Q: The target is a bacterial nucleotidyltransferase: MFGLDDKEIQAIKVVLNSNNITKSIVFGSRAKGNYKKSSDVDIAIIGNERKIAYQLNEEGNLPYFFDIINLQKITNKNLLAHIDRVGKEI

The starting minibinder is: MSEVEKLIKEMIDYIKANPELFEPGGGSAEVAEFLRRKLEEAKRLVVEGQISLDEYERVKDVKRQIQIIARKAAKGGPASGDYKAVLALQ

A model of the two together, with the target as the first chain:
Amino acid sequence: MFGLDDKEIQAIKVVLNSNNITKSIVFGSRAKGNYKKSSDVDIAIIGNERKIAYQLNEEGNLPYFFDIINLQKITNKNLLAHIDRVGKEI
Amino acid sequence: MSEVEKLIKEMIDYIKANPELFEPGGGSAEVAEFLRRKLEEAKRLVVEGQISLDEYERVKDVKRQIQIIARKAAKGGPASGDYKAVLALQ
């Protein structure tokens, strides 16, 4: 799922759960299914996006760049429509 | 010049102006901090609707390539072909 194996998905969930993140939506190419190996993992959350990004990118051992955005800060209607159309909860 | 072209140019100009940061024992942490600030700039633009998601992905691609080169340089010297390839991204 998302081009990630089950252990990688679980590791992401551990970080999200340990920070009490209850809304987390993968979007972008990994949600659409047209990703490349090098594609970022794009996740929209309700919560502290900078803390989650730091924990996934700098403290994690996963071989991906994580791009975390704050769902509540989005006013770009096209981005909201993209997330609504292709987004998948993780 | 578009906001996306401006951001990409700023990132390329940065590596041209700071070649010492891409040497062994160099400033890969400093490069990562610069790239983080540029990504935060691009993130604000896409969440506010000033650039498209596709444009944002172009910025992330350039950022990712520079970050990979900086990390390789920190481990054992400049990746000679990789550094020149990033300079040609313009």

All structures and binding outcomes here are computed from models of the complex, not measured.

Does R36->K/V47->L/A88->L weaken or strengthen binding to the target?

A: It strengthens predicted binding, and this variant becomes the current lead. In binder helix 2, L47 rests against target I69 where valine met I74, keeping the backbone hydrogen bonds to target T75 and N76. K36 lacks arginine's close approach to target R50, which may ease repulsion. Position 88, in helix 4, has no steady contact either way. No single mutation can take the credit.

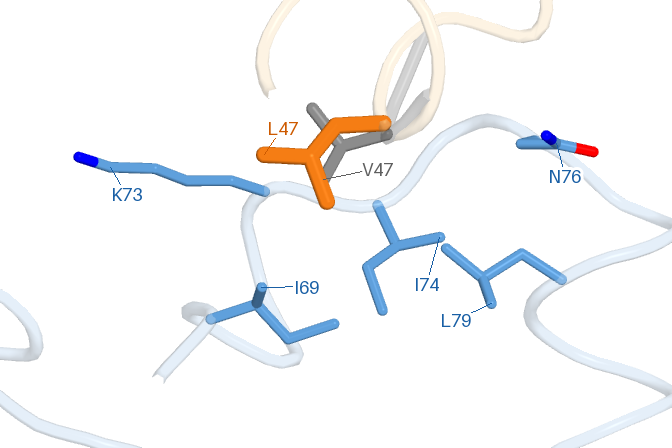
V47->L is shown with the old side chain gray, the new one orange, and target I69, K73, I74, N76 and L79 blue. Each close-up shows one of several predicted models, with close polar atoms joined by dashes; a bond that most other predictions lack is treated as absent in the text.

Q: Give me a call on G49->S/Q65->E/D82->E: keep, cut, or indifferent?

A: Cut; predicted binding worsens sharply. Loop residue S49 lies against target N76, which glycine only grazed, and binder R64 picks up target S38. Positions 65 and 82 stay off the interface. These contacts don't explain the drop.

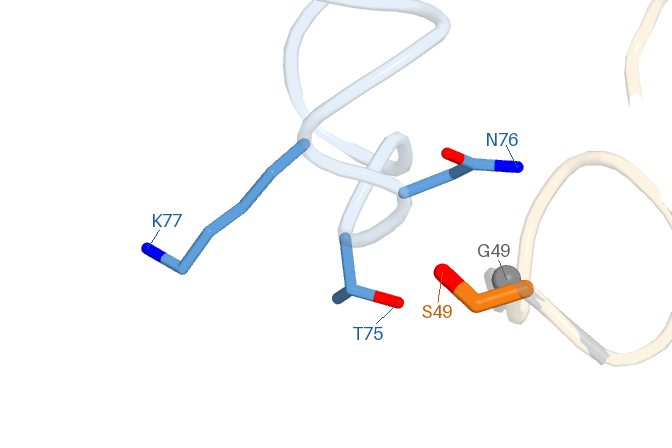
G49->S is shown with target T75, N76 and K77.

Q: Does I51->K/K60->R/R64->L retain less affinity than the current lead?

A: Yes, far less is predicted, and the binder has no reliable placement. In the lead's helix 3, K60 forms salt bridges with target D40, D42 and D67, and R64 with D40, while loop residue I51 only brushes target N76. Leucine removes a positive charge facing that acidic patch, a plausible cost.

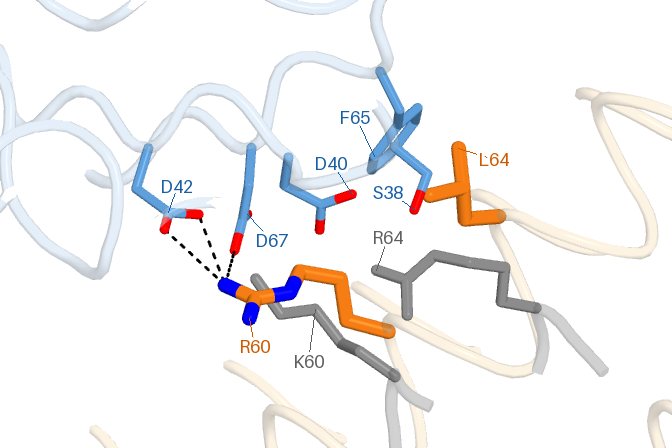
K60->R/R64->L is shown with target S38, D40, D42, F65 and D67.

Q: What's the binding verdict on K43->G/L47->R/E48->W?

A: Unfavorable: much weaker predicted binding, with no trustworthy pose. Glycine cannot supply K43's salt bridge to target D67 or its hydrogen bond to the target I68 backbone, and it may loosen helix 2. Arginine puts a charge where L47 meets hydrophobic target I69. Binder E48 has little contact to lose.

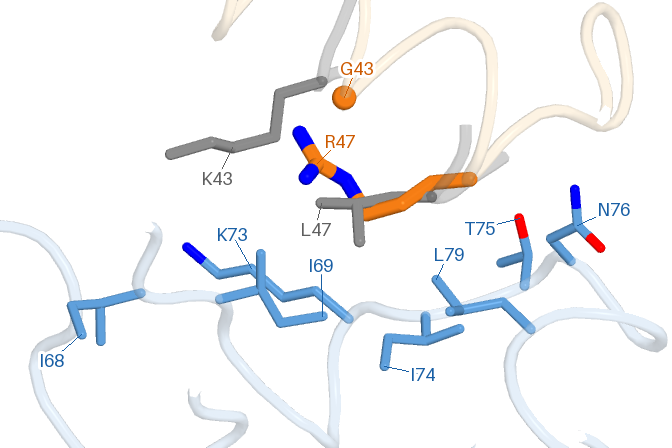
K43->G/L47->R is shown with target residues including I68, I69 and I74.

Q: Does Q67->R push affinity up or down?

A: Neither direction, the predictions suggest, so the lead stays. Neither side chain at this helix 3 position holds a steady contact, so the added charge apparently finds no partner.

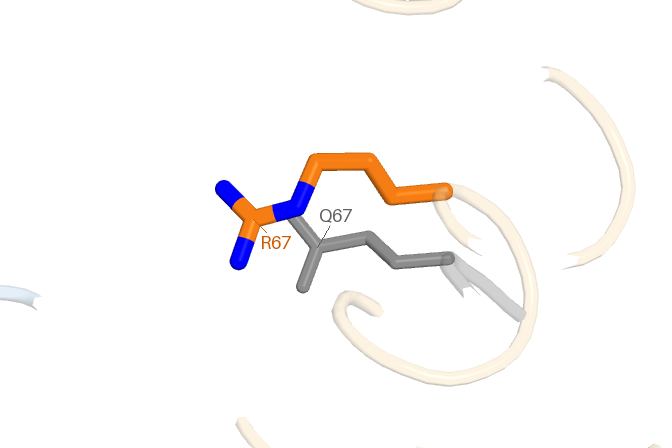
Q67->R is shown with no target residue near enough to draw.

Q: Does L53->I/Y56->F/K60->R weaken or strengthen binding?

A: It greatly weakens predicted binding, leaving the pose unresolved. In the lead's helix 3, L53 nestles against target L79 and H82, and Y56 hydrogen-bonds to target D67. Phenylalanine lacks the hydroxyl for that bond, and the other swaps alter shape, so even conservative changes may spoil the fit.

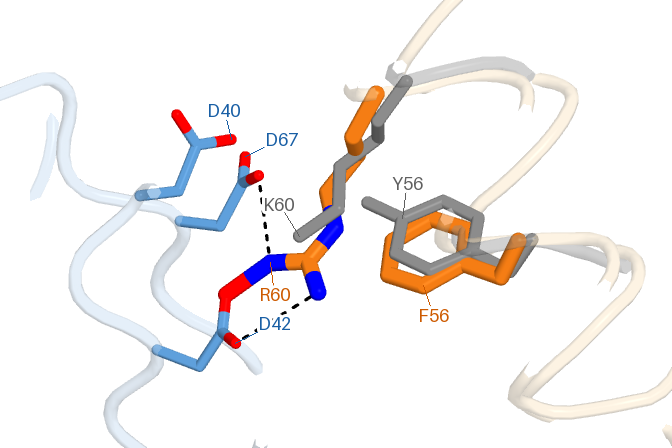
Y56->F/K60->R is shown with target D40, D42 and D67.

Q: Keep, cut, or indifferent on K43->N/L47->E/S80->E?

A: Cut; modelled binding is far worse, and no dependable pose emerges. Asparagine gives up the charge that pairs K43 with target D67, and glutamate is a less natural partner than L47 for target I69. Binder S80 has no steady contact, so the helix 2 changes are the likelier causes.

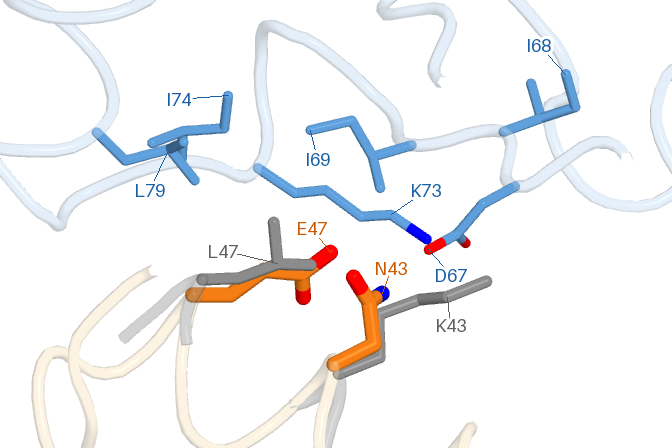
K43->N/L47->E is laid onto the earlier design's pose, with target residues including D67, I68, I69 and I74.

Q: Does K16->D/G49->S retain less affinity than the current lead?

A: No, it is predicted to hold far more, and it becomes the current lead. S49 makes a backbone hydrogen bond to target N76, and the pose shifts. Binder L47 now leans on target K73 and I74, while K43 leaves target D67 and I68 for the vicinity of R50. Position 16, in helix 1, has no steady contact before or after. Since G49->S also appears in a much poorer variant, its value may depend on the accompanying mutations.

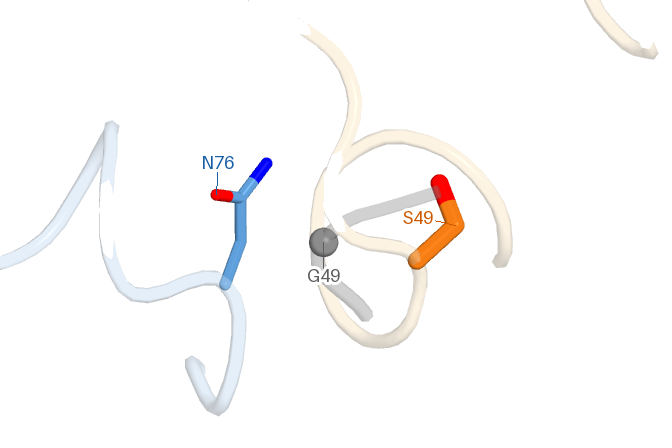
G49->S is shown with target N76.

Q: What's the binding verdict on G76->D?

A: Indifferent: no real change is predicted, and it isn't carried forward. This binder loop position stays off the interface. Elsewhere, binder E57 moves away from like-charged target D40 and R71 loses its packing against target E58, changes that may offset each other.

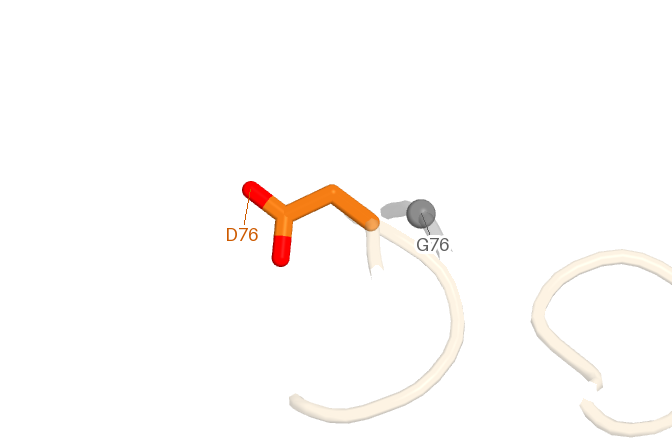
G76->D is shown with no target residue within drawing range.

Q: I'd welcome your opinion on whether L47->E/K60->R pushes affinity up or down.

A: Far down, by prediction, with no credible placement. L47's hydrophobic side chain against target K73 and I74 gives way to an acid. Arginine keeps K60's charge but may fit less well among target D40, D42 and D67. Their effects can't be separated here.

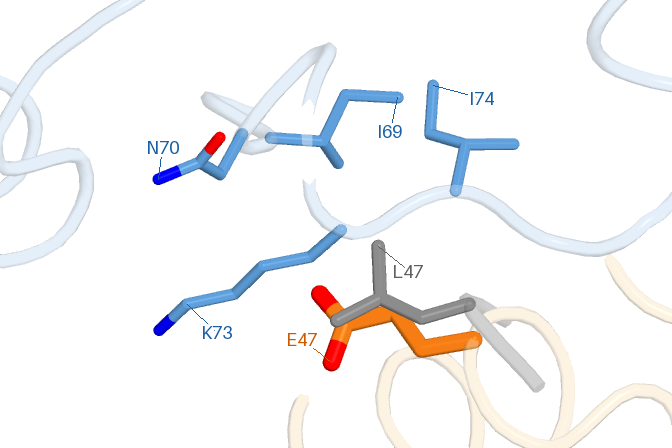
L47->E is shown with target I69, N70, K73 and I74.

Q: Does V46->Y/K60->Y/L89->Y weaken or strengthen binding?

A: It weakens computed binding severely, and the pose is uncertain. Tyrosine cannot replace K60's salt bridges to target D40 and D42. Binder V46 and L89 only skim the target, though bulkier rings there could also interfere.

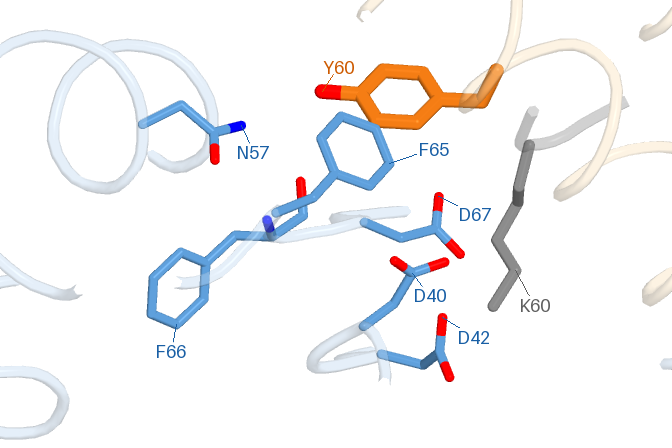
K60->Y is laid onto the earlier design's pose, with target residues including D40, D42, F65 and D67.

Q: Your call on E48->N/R64->V: keep, cut, or indifferent?

A: Cut; expected binding falls steeply, with no settled pose. Binder E48 hardly reaches target T75, whereas R64 pairs with target D40 and lies against F65. Short, uncharged valine probably serves neither role well.

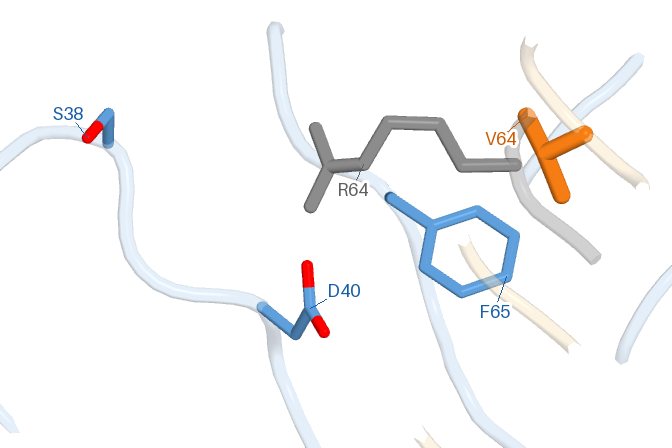
R64->V is laid onto the earlier design's pose, with target S38, D40 and F65.

Q: Does S49->G/L53->K/L88->A retain less affinity than the current lead?

A: Yes, much less in the model, which cannot place the binder with confidence. In the lead, S49 bonds to target N76, L53 sits against target L79 and H82, and L88 now touches target Y54. A more flexible loop, a new charge and a smaller side chain could each undermine these contacts.

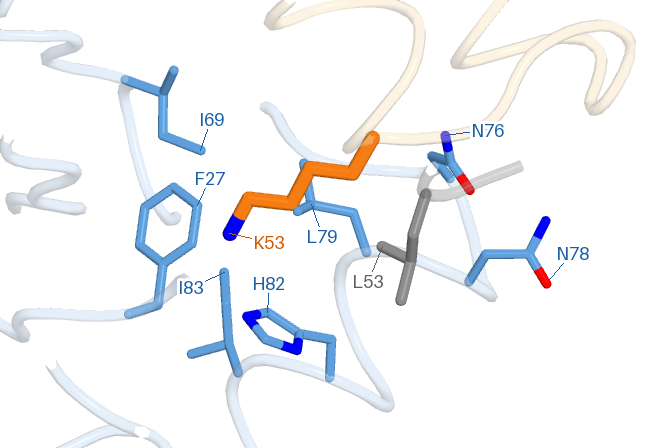
L53->K is laid onto the earlier design's pose, with target residues including F27, L79 and H82.

Q: What's the binding verdict on Q90->F?

A: Favorable: stronger predicted binding, making this the current lead. The binder's last residue gives up packing against target A53 and N57 and hydrogen bonds to N57 and E58, and settles against target F65. Binder K63 also reaches F65, and K43 gains a salt bridge to target E49. This lone mutation earns the credit, perhaps because covering an aromatic ring pays more than polar bonds that compete with water.

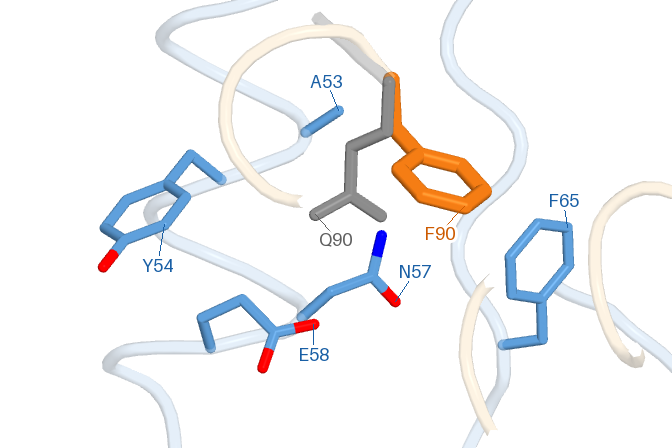
Q90->F is shown with target A53, Y54, N57, E58 and F65.

Q: Does Q50->T/R64->W/L87->Y push affinity up or down?

A: Down, by a wide predicted margin. Loop residue Q50 hydrogen-bonds to the backbone of target T75 and K77 and rests on N76; the shorter threonine keeps only the backbone bond to target N78. W64 still meets target F65 but loses the D40 salt bridge, and Y87 keeps target E58 but loses Y54. Any of these losses may contribute.

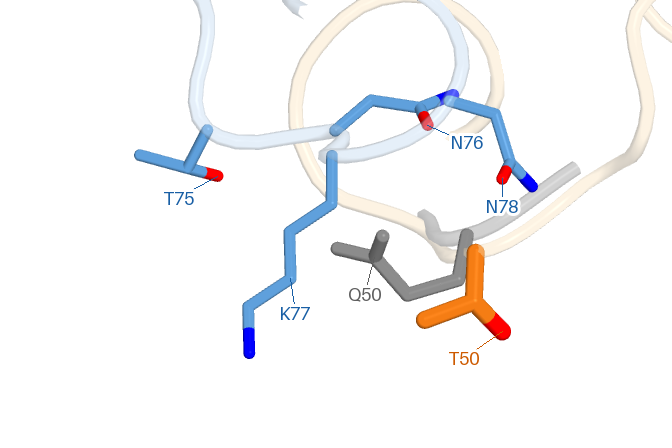
Q50->T is shown with target T75, N76, K77 and N78.

Q: Does L47->E/L53->K/F90->Q weaken or strengthen binding?

A: It weakens predicted binding. E47 still lies against target K73 and I74 but approaches like-charged E49. K53 loses leucine's contact with target H82 and nears target K32, another likely repulsion. Q90 trades target F65 for its former contacts, reversing a favorable mutation.

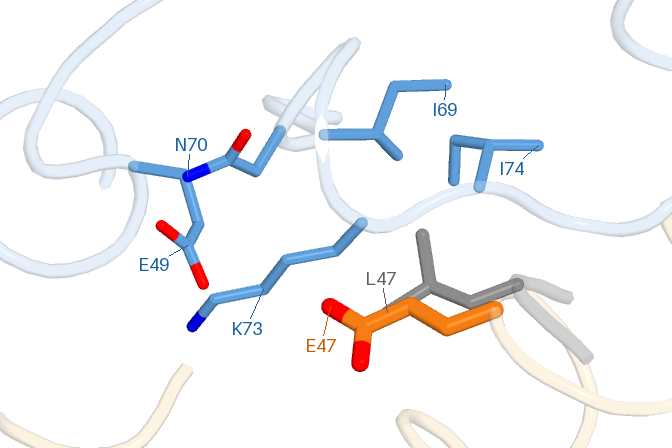
L47->E is shown with target E49, I69, N70, K73 and I74.

Q: Give me a call on Q50->L/L88->M: keep, cut, or indifferent?

A: Cut; computed binding is much worse. The pose shifts, and neither new side chain holds a steady contact. Leucine cannot make Q50's side-chain hydrogen bonds, position 88 leaves target Y54, and binder S49 loses its bond to target N76. This suggests Q50 helps anchor the loop, though it isn't changed alone.

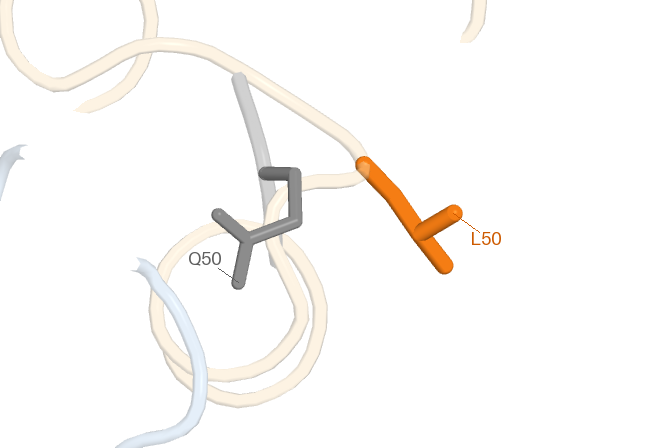
Q50->L is shown with the old binder laid onto the new pose and no target residue close enough to draw.

Q: Does E48->H/L88->H retain less affinity than the current lead?

A: Yes, far less is predicted. H48 gains a hydrogen bond to target T75, but binder L47 loses one to that residue, and K43 loses its salt bridge to target E49. H88 gives up leucine's contact with target Y54, perhaps because its more polar ring fits that surface poorly.

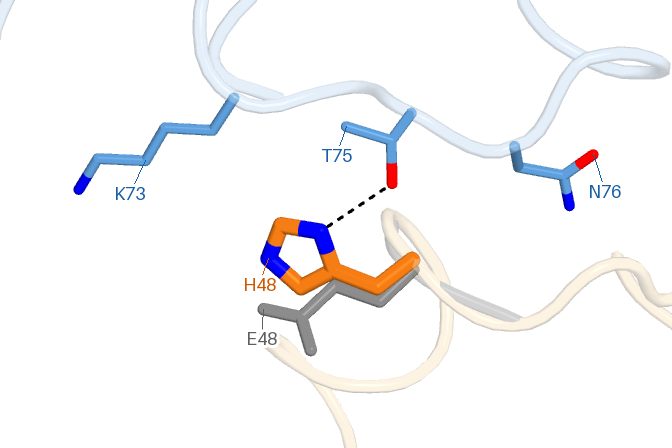
E48->H is shown with target K73, T75 and N76.

Q: Which design comes out best overall?

A: The one carrying K16->D/R36->K/V47->L/G49->S/A88->L/Q90->F. Its interface is modelled with confidence, and it is predicted to bind far better than the start.

Its sequence is: MSEVEKLIKEMIDYIDANPELFEPGGGSAEVAEFLKRKLEEAKRLVLESQISLDEYERVKDVKRQIQIIARKAAKGGPASGDYKAVLLLF

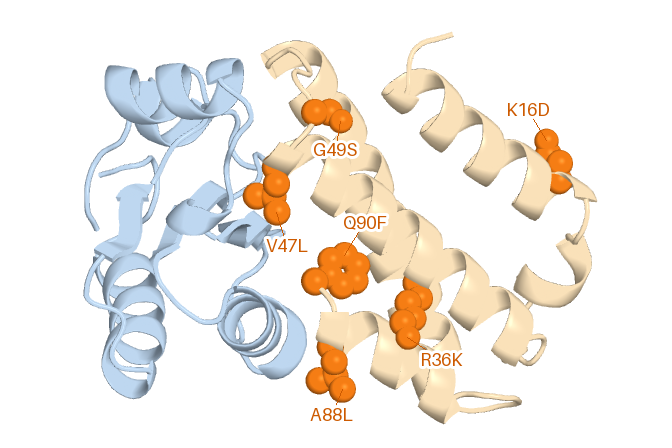
The whole final complex is shown with the target pale blue, the binder pale orange, and side chains that differ from the start as orange spheres.

Q: What does this target want from a binder?

A: The predictions favor positive side chains facing target D40, D42 and D67: binder K60, K63 and R64, supported by the hydroxyl of Y56. Along target K73 to N78, they favor hydrophobic L47, backbone hydrogen bonds from binder positions 46, 47 and 49 to 51, and a glutamine at 50 that can reach the target backbone. They also favor nonpolar cover for the target's rings, with binder F90 on F65, L87 and L88 on Y54, and L53 on H82.

They disfavor variants that replace binder K60, even with arginine, remove the charge at 64, put charges at 47 or 53, or substitute Q50 or L88. Those changes all come in combinations, so each warning is an inference; only the predicted gain from F90 is isolated.